The target is a DNA-binding XRE family transcriptional regulator from Bacillaceae.

Target sequence: MKELNNINEKLRYLRESNGLKSKFVAKKIGVSPGTYSEFETGKRNPRIEHLIVLRDLYNISLDDLFFNDIIAKRDLKQKECIS

Starting minibinder: PPPDSVRFSRDQLIYMIRTLVALPPSEDAQRAMNRLIEVVRNAVSVSPREKRELRRRRREILAQ

Co-folded model of the target and the binder:
Amino acid sequence: MKELNNINEKLRYLRESNGLKSKFVAKKIGVSPGTYSEFETGKRNPRIEHLIVLRDLYNISLDDLFFNDIIAKRDLKQKECIS
Amino acid sequence: PPPDSVRFSRDQLIYMIRTLVALPPSEDAQRAMNRLIEVVRNAVSVSPREKRELRRRRREILAQ
Repeated sequence: MKELNNINEKLRYLRESNGLKSKFVAKKIGVSPGTYSEFETGKRNPRIEHLIVLRDLYNISLDDLFFNDIIAKRDLKQKECIS
Repeated sequence: PPPDSVRFSRDQLIYMIRTLVALPPSEDAQRAMNRLIEVVRNAVSVSPREKRELRRRRREILAQ
């Protein structure tokens, strides 16, 4: 069972599930590609100014980003669309 | 699944505290702050002093 326990893993999940390249996201939030890579691996954590842009890019809440299981939330939304 | 206070390391909790206290007021920010206070209430890895500081900061924000 896969659960995303920290923001760093969530960032990678969100980028990959949206089909985005790391360089694109790095440019969007104003950091180097190397710095963005460190955000995804957990070597660094994004600052609030980066999180605001990422929140809007992925159209999610800060509560989702920090605390909720975004995989389970996507599964629920998918089920509602089908039924 | 484990409760939220067990899911997060001390370093993650401190990061979230520092980050959320810097947010401009908004409903999104307030919801996240309220959730963080609930999470740290049960967290053994966060000291009582740090918990008191966080609750004091929320009161300051709400008083605005």

All structures and binding effects described here are computed predictions, not measurements.

## Step 1: Y15S and T19S

The mutations Y15S and T19S, in the binder's first helix, make predicted binding much weaker. In the starting design, Tyr15 rests against the target's Asn45 and Pro46 and hydrogen-bonds to the Pro46 backbone, while Thr19 touches target Ile48. The variant cannot be placed reliably, perhaps because serine is too short to keep these contacts. The starting design remains the current lead.

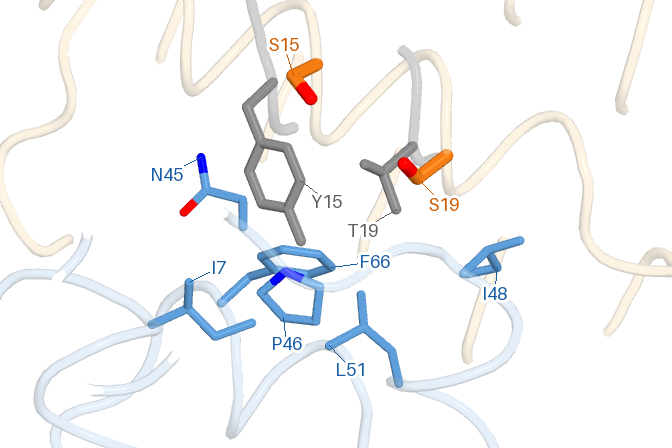
Y15S and T19S, overlaid on the earlier pose near target Asn45, Pro46 and Ile48, with old side chains gray, new ones orange and target residues blue. Here and below, any dashes link polar atoms that lie close in one sampled model; a bond that most other predictions lack is treated as absent in the text.

## Step 2: L23F and A29V

With L23F in the loop between the helices and A29V in the second helix, predicted affinity is higher. Leu23 touches the target's Ile48 and Leu62; Phe23 keeps both and also reaches Leu51 and Ile52. Val29 only grazes target Leu62, so the ring's fuller coverage of this hydrophobic patch is a plausible explanation, though the mutations are not tested separately. Binder Arg7 loses its hydrogen bond to the target's Phe67 backbone, and Thr19 leaves Ile48. Both mutations carry forward.

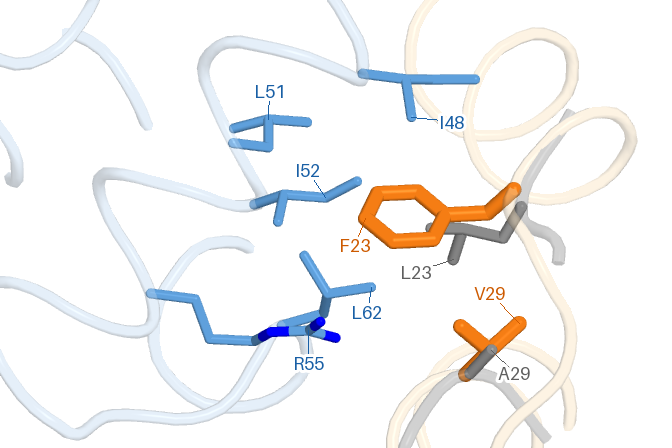
L23F and A29V beside target Ile48, Leu51, Ile52 and Leu62.

## Step 3: M16A and N34K

Pairing M16A in the first helix with N34K in the second gives stronger predicted binding. Ala16 lies against the target's Phe66 and Phe67, as methionine did, and position 34 has no lasting target contact before or after. Binder Arg7 regains its hydrogen bond, Thr19 meets target Phe66, and Val29 settles onto target Leu62. A smaller residue at 16 may let the helix sit closer, although Lys34 could also contribute. This variant becomes the current lead.

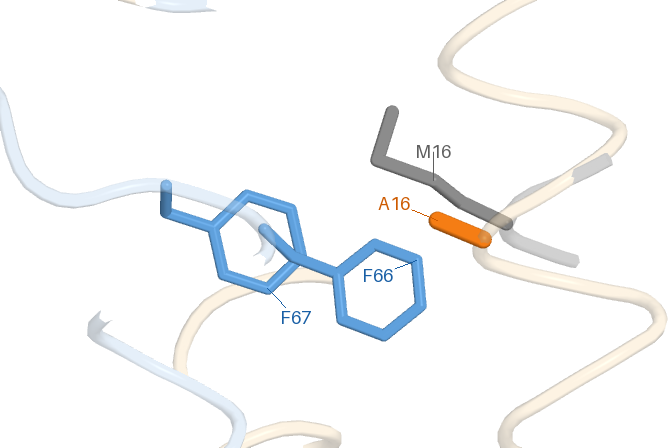
M16A beside target Phe66 and Phe67.

## Step 4: D28Y and R35N

Predicted affinity is far lower after D28Y and R35N, both in the second helix. In the current lead, Asp28 forms a salt bridge with target Arg55, touches Ser61 and Leu62, and hydrogen-bonds to the Leu62 backbone. Binder Arg35 pairs with target Asp63, lies on Phe67 and hydrogen-bonds to Asn68. The replacements remove both complementary charges, which may explain why no dependable complex emerges. Neither is kept.

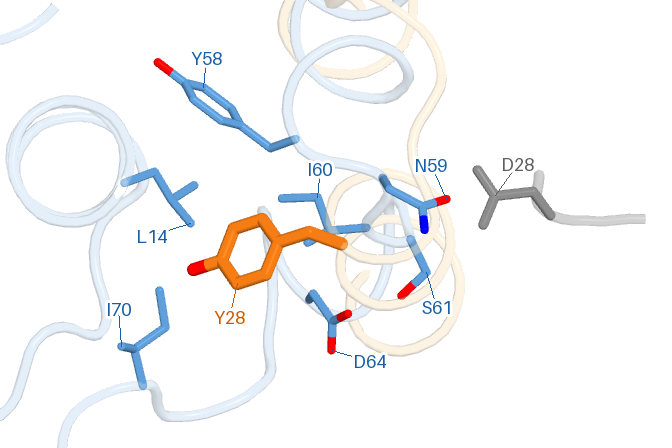
D28Y, overlaid on the earlier pose, with target Tyr58, Asn59, Ile60 and Ser61.

## Step 5: Y15F and L36F

Y15F, together with L36F in the second helix, leaves predicted binding much weaker. Like tyrosine in the current lead, Phe15 touches the target's Ile7, Asn45 and Phe66. It even adds Leu51, but it has no hydroxyl to bond with the Pro46 backbone. Position 36 stays on target Phe67, while the binder's Arg7 hydrogen bond and Arg35 salt bridge disappear. New packing by binder Thr19, Leu20 and Ala22 does not compensate. The missing hydroxyl, the bulk at 36 or both could be responsible, and the pair is dropped.

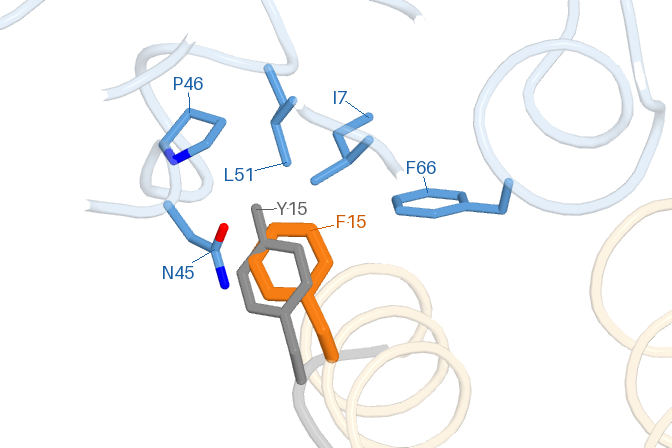
Y15F among target Ile7, Asn45, Pro46, Leu51 and Phe66.

## Step 6: Q12K and A32R

Q12K in the first helix and A32R in the second sharply lower predicted affinity. Gln12 only brushes the target's Asn5 and Asn6, whereas Ala32 sits directly on target Leu62. A long, charged arginine may not fit where a methyl group meets a hydrophobic surface, but the variant's placement is too uncertain to confirm this. The current lead stands.

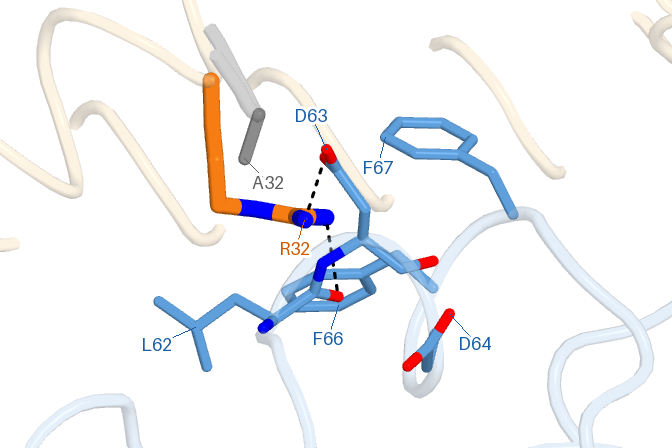
A32R near target Leu62, Asp63, Phe66 and Phe67.

## Step 7: F23L and R35L

Combining the reversal F23L with R35L makes predicted binding far weaker. No reliable binding mode is found, so the old contacts must guide us. Leucine at 23 did not reach target Leu51 or Ile52 in the starting design, and leucine at 35 cannot make arginine's polar bonds to target Asp63 and Asn68. Both losses may matter, and Phe23 and Arg35 stay.

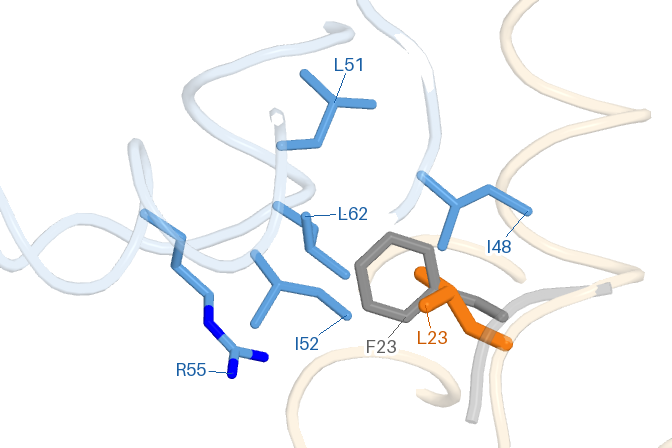
F23L beside target Ile48, Leu51, Ile52 and Leu62.

## Step 8: R7S and Y15M

When R7S, in the binder's opening loop, accompanies Y15M, predicted affinity is much lower. Arg7 and Tyr15 hydrogen-bond to the target backbone at Phe67 and Pro46, respectively. Serine lacks arginine's reach, and methionine offers neither a ring nor a hydroxyl, which may be why the variant finds no well-defined position. It is set aside.

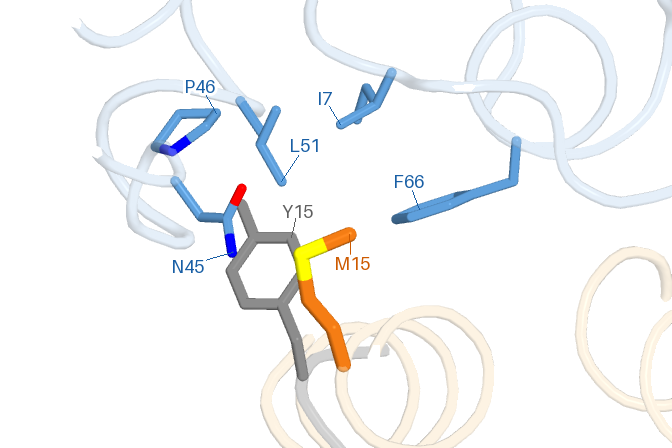
Y15M near target Ile7, Asn45, Pro46 and Phe66.

## Step 9: F8Y and A32S

Predicted binding is weaker with F8Y in the opening loop and A32S. Tyr8 keeps phenylalanine's contact with target Phe67. Ser32 trades alanine's packing on target Leu62 for hydrogen bonds to the side chain and backbone of Asp63. Binder Gln12 gains contact with target Asn6, but Arg7 loses its hydrogen bond and Arg35 stops packing against Asp63. New hydrogen bonds need not help, since polar groups must shed water to form them, and that cost may apply here. The current lead is unchanged.

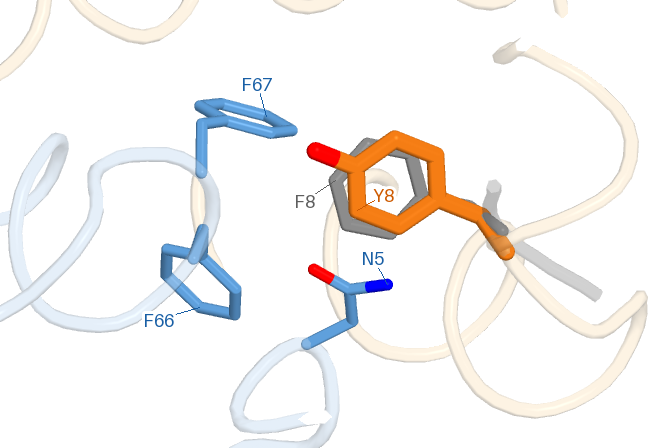
F8Y with target Asn5, Phe66 and Phe67.

## Step 10: A22V and V39L

A22V in the first helix and V39L in the second lower predicted affinity. Both turn a glancing contact into real packing, Val22 on target Ile48 and Leu39 on target Phe67, while binder Arg35 loses its packing against target Asp63. The contacts do not clearly explain the decline. Neither mutation carries forward.

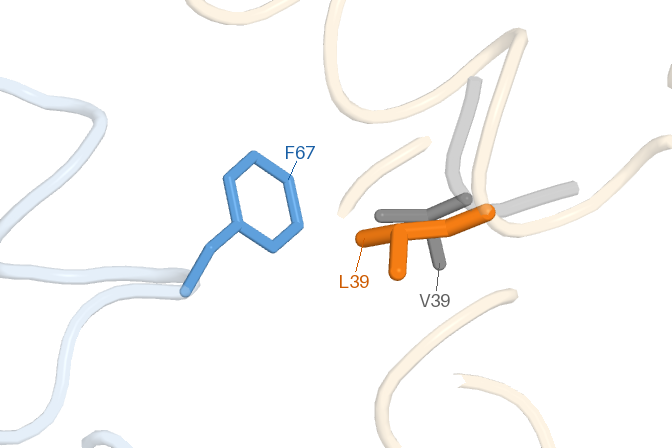
V39L beside target Phe67.

## Step 11: Y15R and S26N

Y15R plus S26N, in the connecting loop, gives far weaker predicted binding. Ser26 only skims target Arg55, so the more obvious loss is Tyr15's packing and backbone bond. A flexible, charged arginine probably suits the surface around target Ile7 and Phe66 poorly, though there is no trustworthy complex to inspect. The pair is discarded.

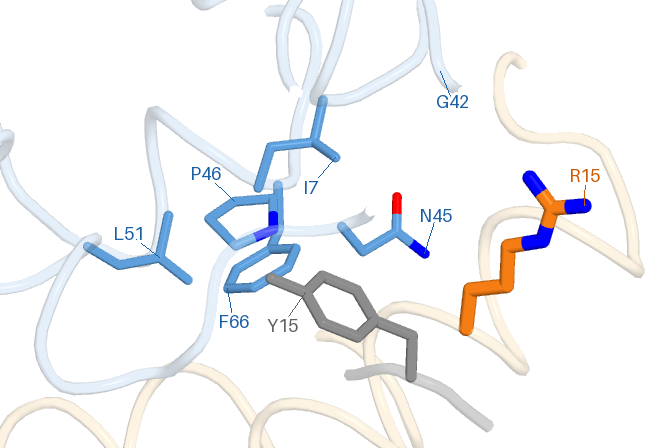
Y15R among target Ile7, Gly42, Asn45, Pro46 and Phe66.

## Step 12: Q30L and V39I

Predicted affinity is higher after Q30L and V39I, both in the second helix. Ile39 rests against target Phe67, which valine hardly reached. Position 30 makes no steady target contact, although leucine there could influence the helix itself. Leu39 also reached Phe67 in step 10, so contact alone is not the explanation; isoleucine's shape or the accompanying mutations may make the difference.

The gain comes despite losing binder Arg7's hydrogen bond and Arg35's packing and salt bridge with target Asp63, suggesting that these are dispensable. Both mutations join the current lead.

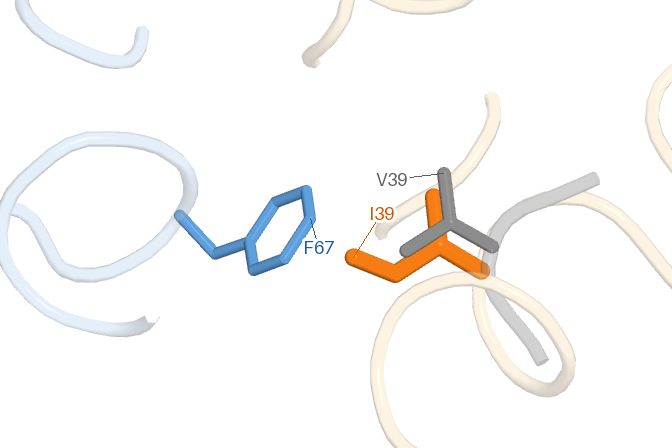
V39I beside target Phe67.

## Step 13: Y15R and A32L

Y15R, now with A32L, makes predicted binding much weaker. The variant gives up the tyrosine that bonds to target Pro46 and adds bulk where Ala32 meets target Leu62. It has no convincing placement. Leucine might crowd that spot, but Y15R also accompanied a large decline in step 11, so leucine's share is unknown. The current lead is retained.

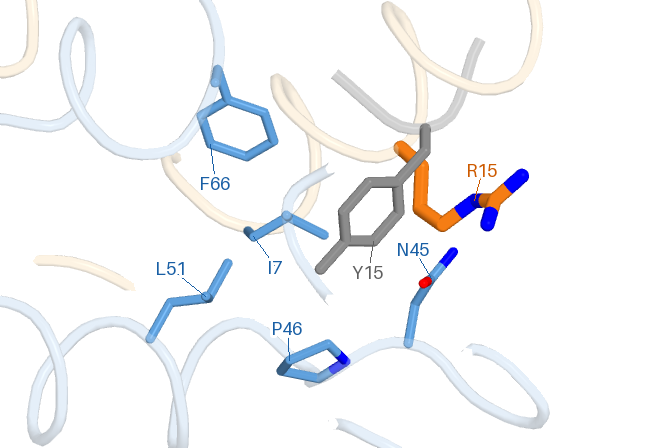
Y15R, overlaid on the earlier pose near target Ile7, Asn45, Pro46 and Phe66.

## Step 14: D28N and L36Q

With D28N and L36Q, predicted affinity is far lower. Asparagine resembles Asp28 in shape but lacks the charge for a salt bridge with target Arg55. Glutamine puts a polar amide where Leu36 covers target Phe67. Either change could account for the poorly defined complex, and neither is kept.

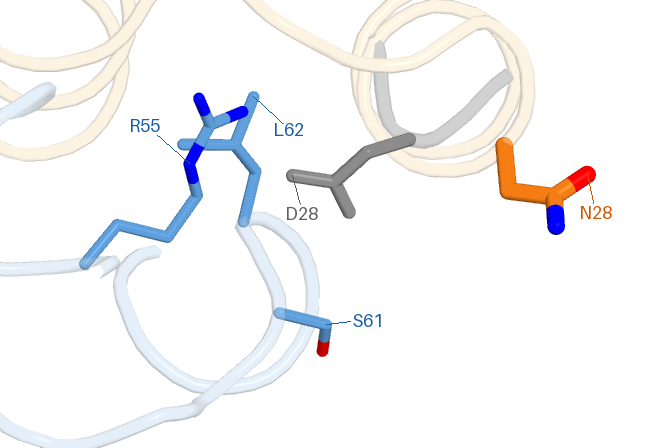
D28N, overlaid on the earlier pose near target Arg55, Ser61 and Leu62.

## Step 15: P2Q and Y15N

P2Q, near the binder's N-terminus, and Y15N greatly weaken predicted binding. Position 2 has no stable contact in either form. Asn15 only brushes the target's Asn45 and Phe66, and loses both Ile7 and the Pro46 hydrogen bond. Polarity without tyrosine's length and ring appears insufficient. The current lead holds.

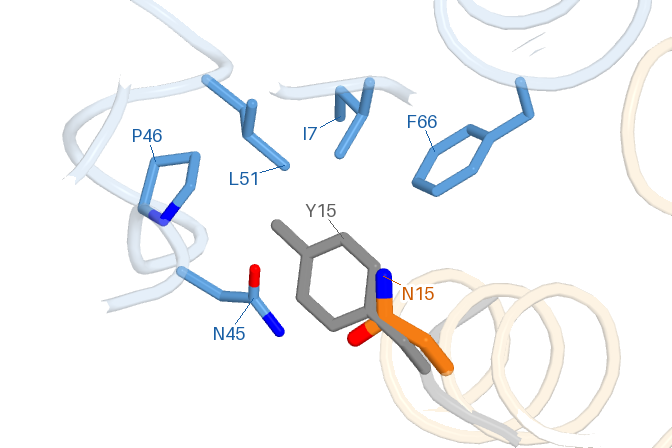
Y15N near target Ile7, Asn45, Pro46 and Phe66.

## Step 16: Y15N and F23V

Combining Y15N with F23V yields much lower predicted affinity. The binder loses the ring facing target Ile7 and Phe66 as well as the ring spanning target Ile48, Leu51, Ile52 and Leu62. The shorter replacements probably leave both surfaces poorly covered, though their placement is uncertain. The variant is dropped.

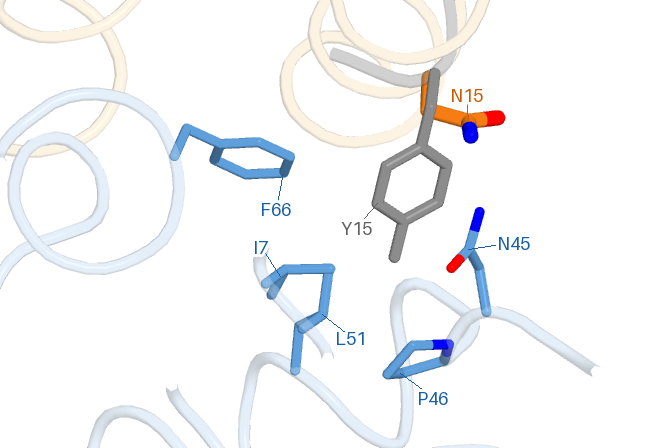
Y15N, overlaid on the earlier pose beside target Ile7, Asn45, Pro46 and Phe66.

## Step 17: R35K and L36K

Predicted binding is far weaker after R35K and L36K. In the current lead, Arg35 and Leu36 both lie on target Phe67, and Arg35 hydrogen-bonds to target Asn68. Lys35 keeps the charge but lacks arginine's flat guanidinium group, while Lys36 brings a charge to a hydrophobic contact. Either may be why no reliable complex is predicted, and neither carries forward.

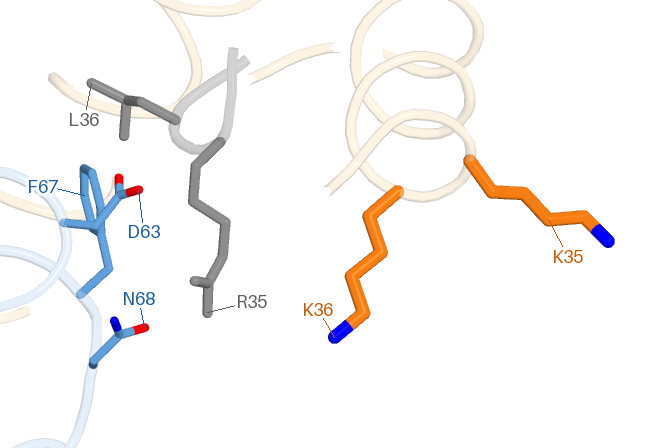
R35K and L36K, overlaid on the earlier pose near target Asp63, Phe67 and Asn68.

## The final design and what the target wants

The best design comes from step 12 and carries M16A, L23F, A29V, Q30L, N34K and V39I. Its predicted binding is much stronger than the starting design's, and its interface is modelled with confidence.

Final sequence: PPPDSVRFSRDQLIYAIRTLVAFPPSEDVLRAMKRLIEIVRNAVSVSPREKRELRRRRREILAQ

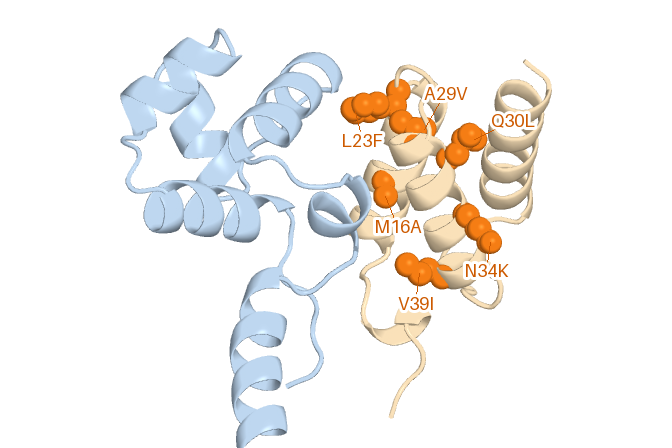
The final complex, with the target pale blue, the binder pale orange and side chains that differ from the start as orange spheres.

Because the mutations come in pairs, preferences at single positions are inferences. The predictions favor aromatic anchors at binder positions 15 and 23. Tyr15 packs against target Ile7, Asn45 and Phe66 and hydrogen-bonds to the Pro46 backbone; every variant replacing it fares far worse. Phe23 covers the target's Ile48, Leu51, Ile52 and Leu62.

Around these anchors, the predictions favor nonpolar side chains of suitable size: a small Ala16 against target Phe66 and Phe67, Val29 and Ala32 against Leu62, and Phe8, Leu20, Leu36 and Ile39 around Phe67. They also favor keeping the binder's acidic Asp28 opposite target Arg55, and its Arg35 against target Phe67 and Asn68.

The changes to avoid, by these predictions, are removing either anchor ring, neutralizing Asp28, replacing Arg35, and putting bulkier or polar residues at binder positions 32 and 36. Added contacts alone do not ensure higher predicted affinity.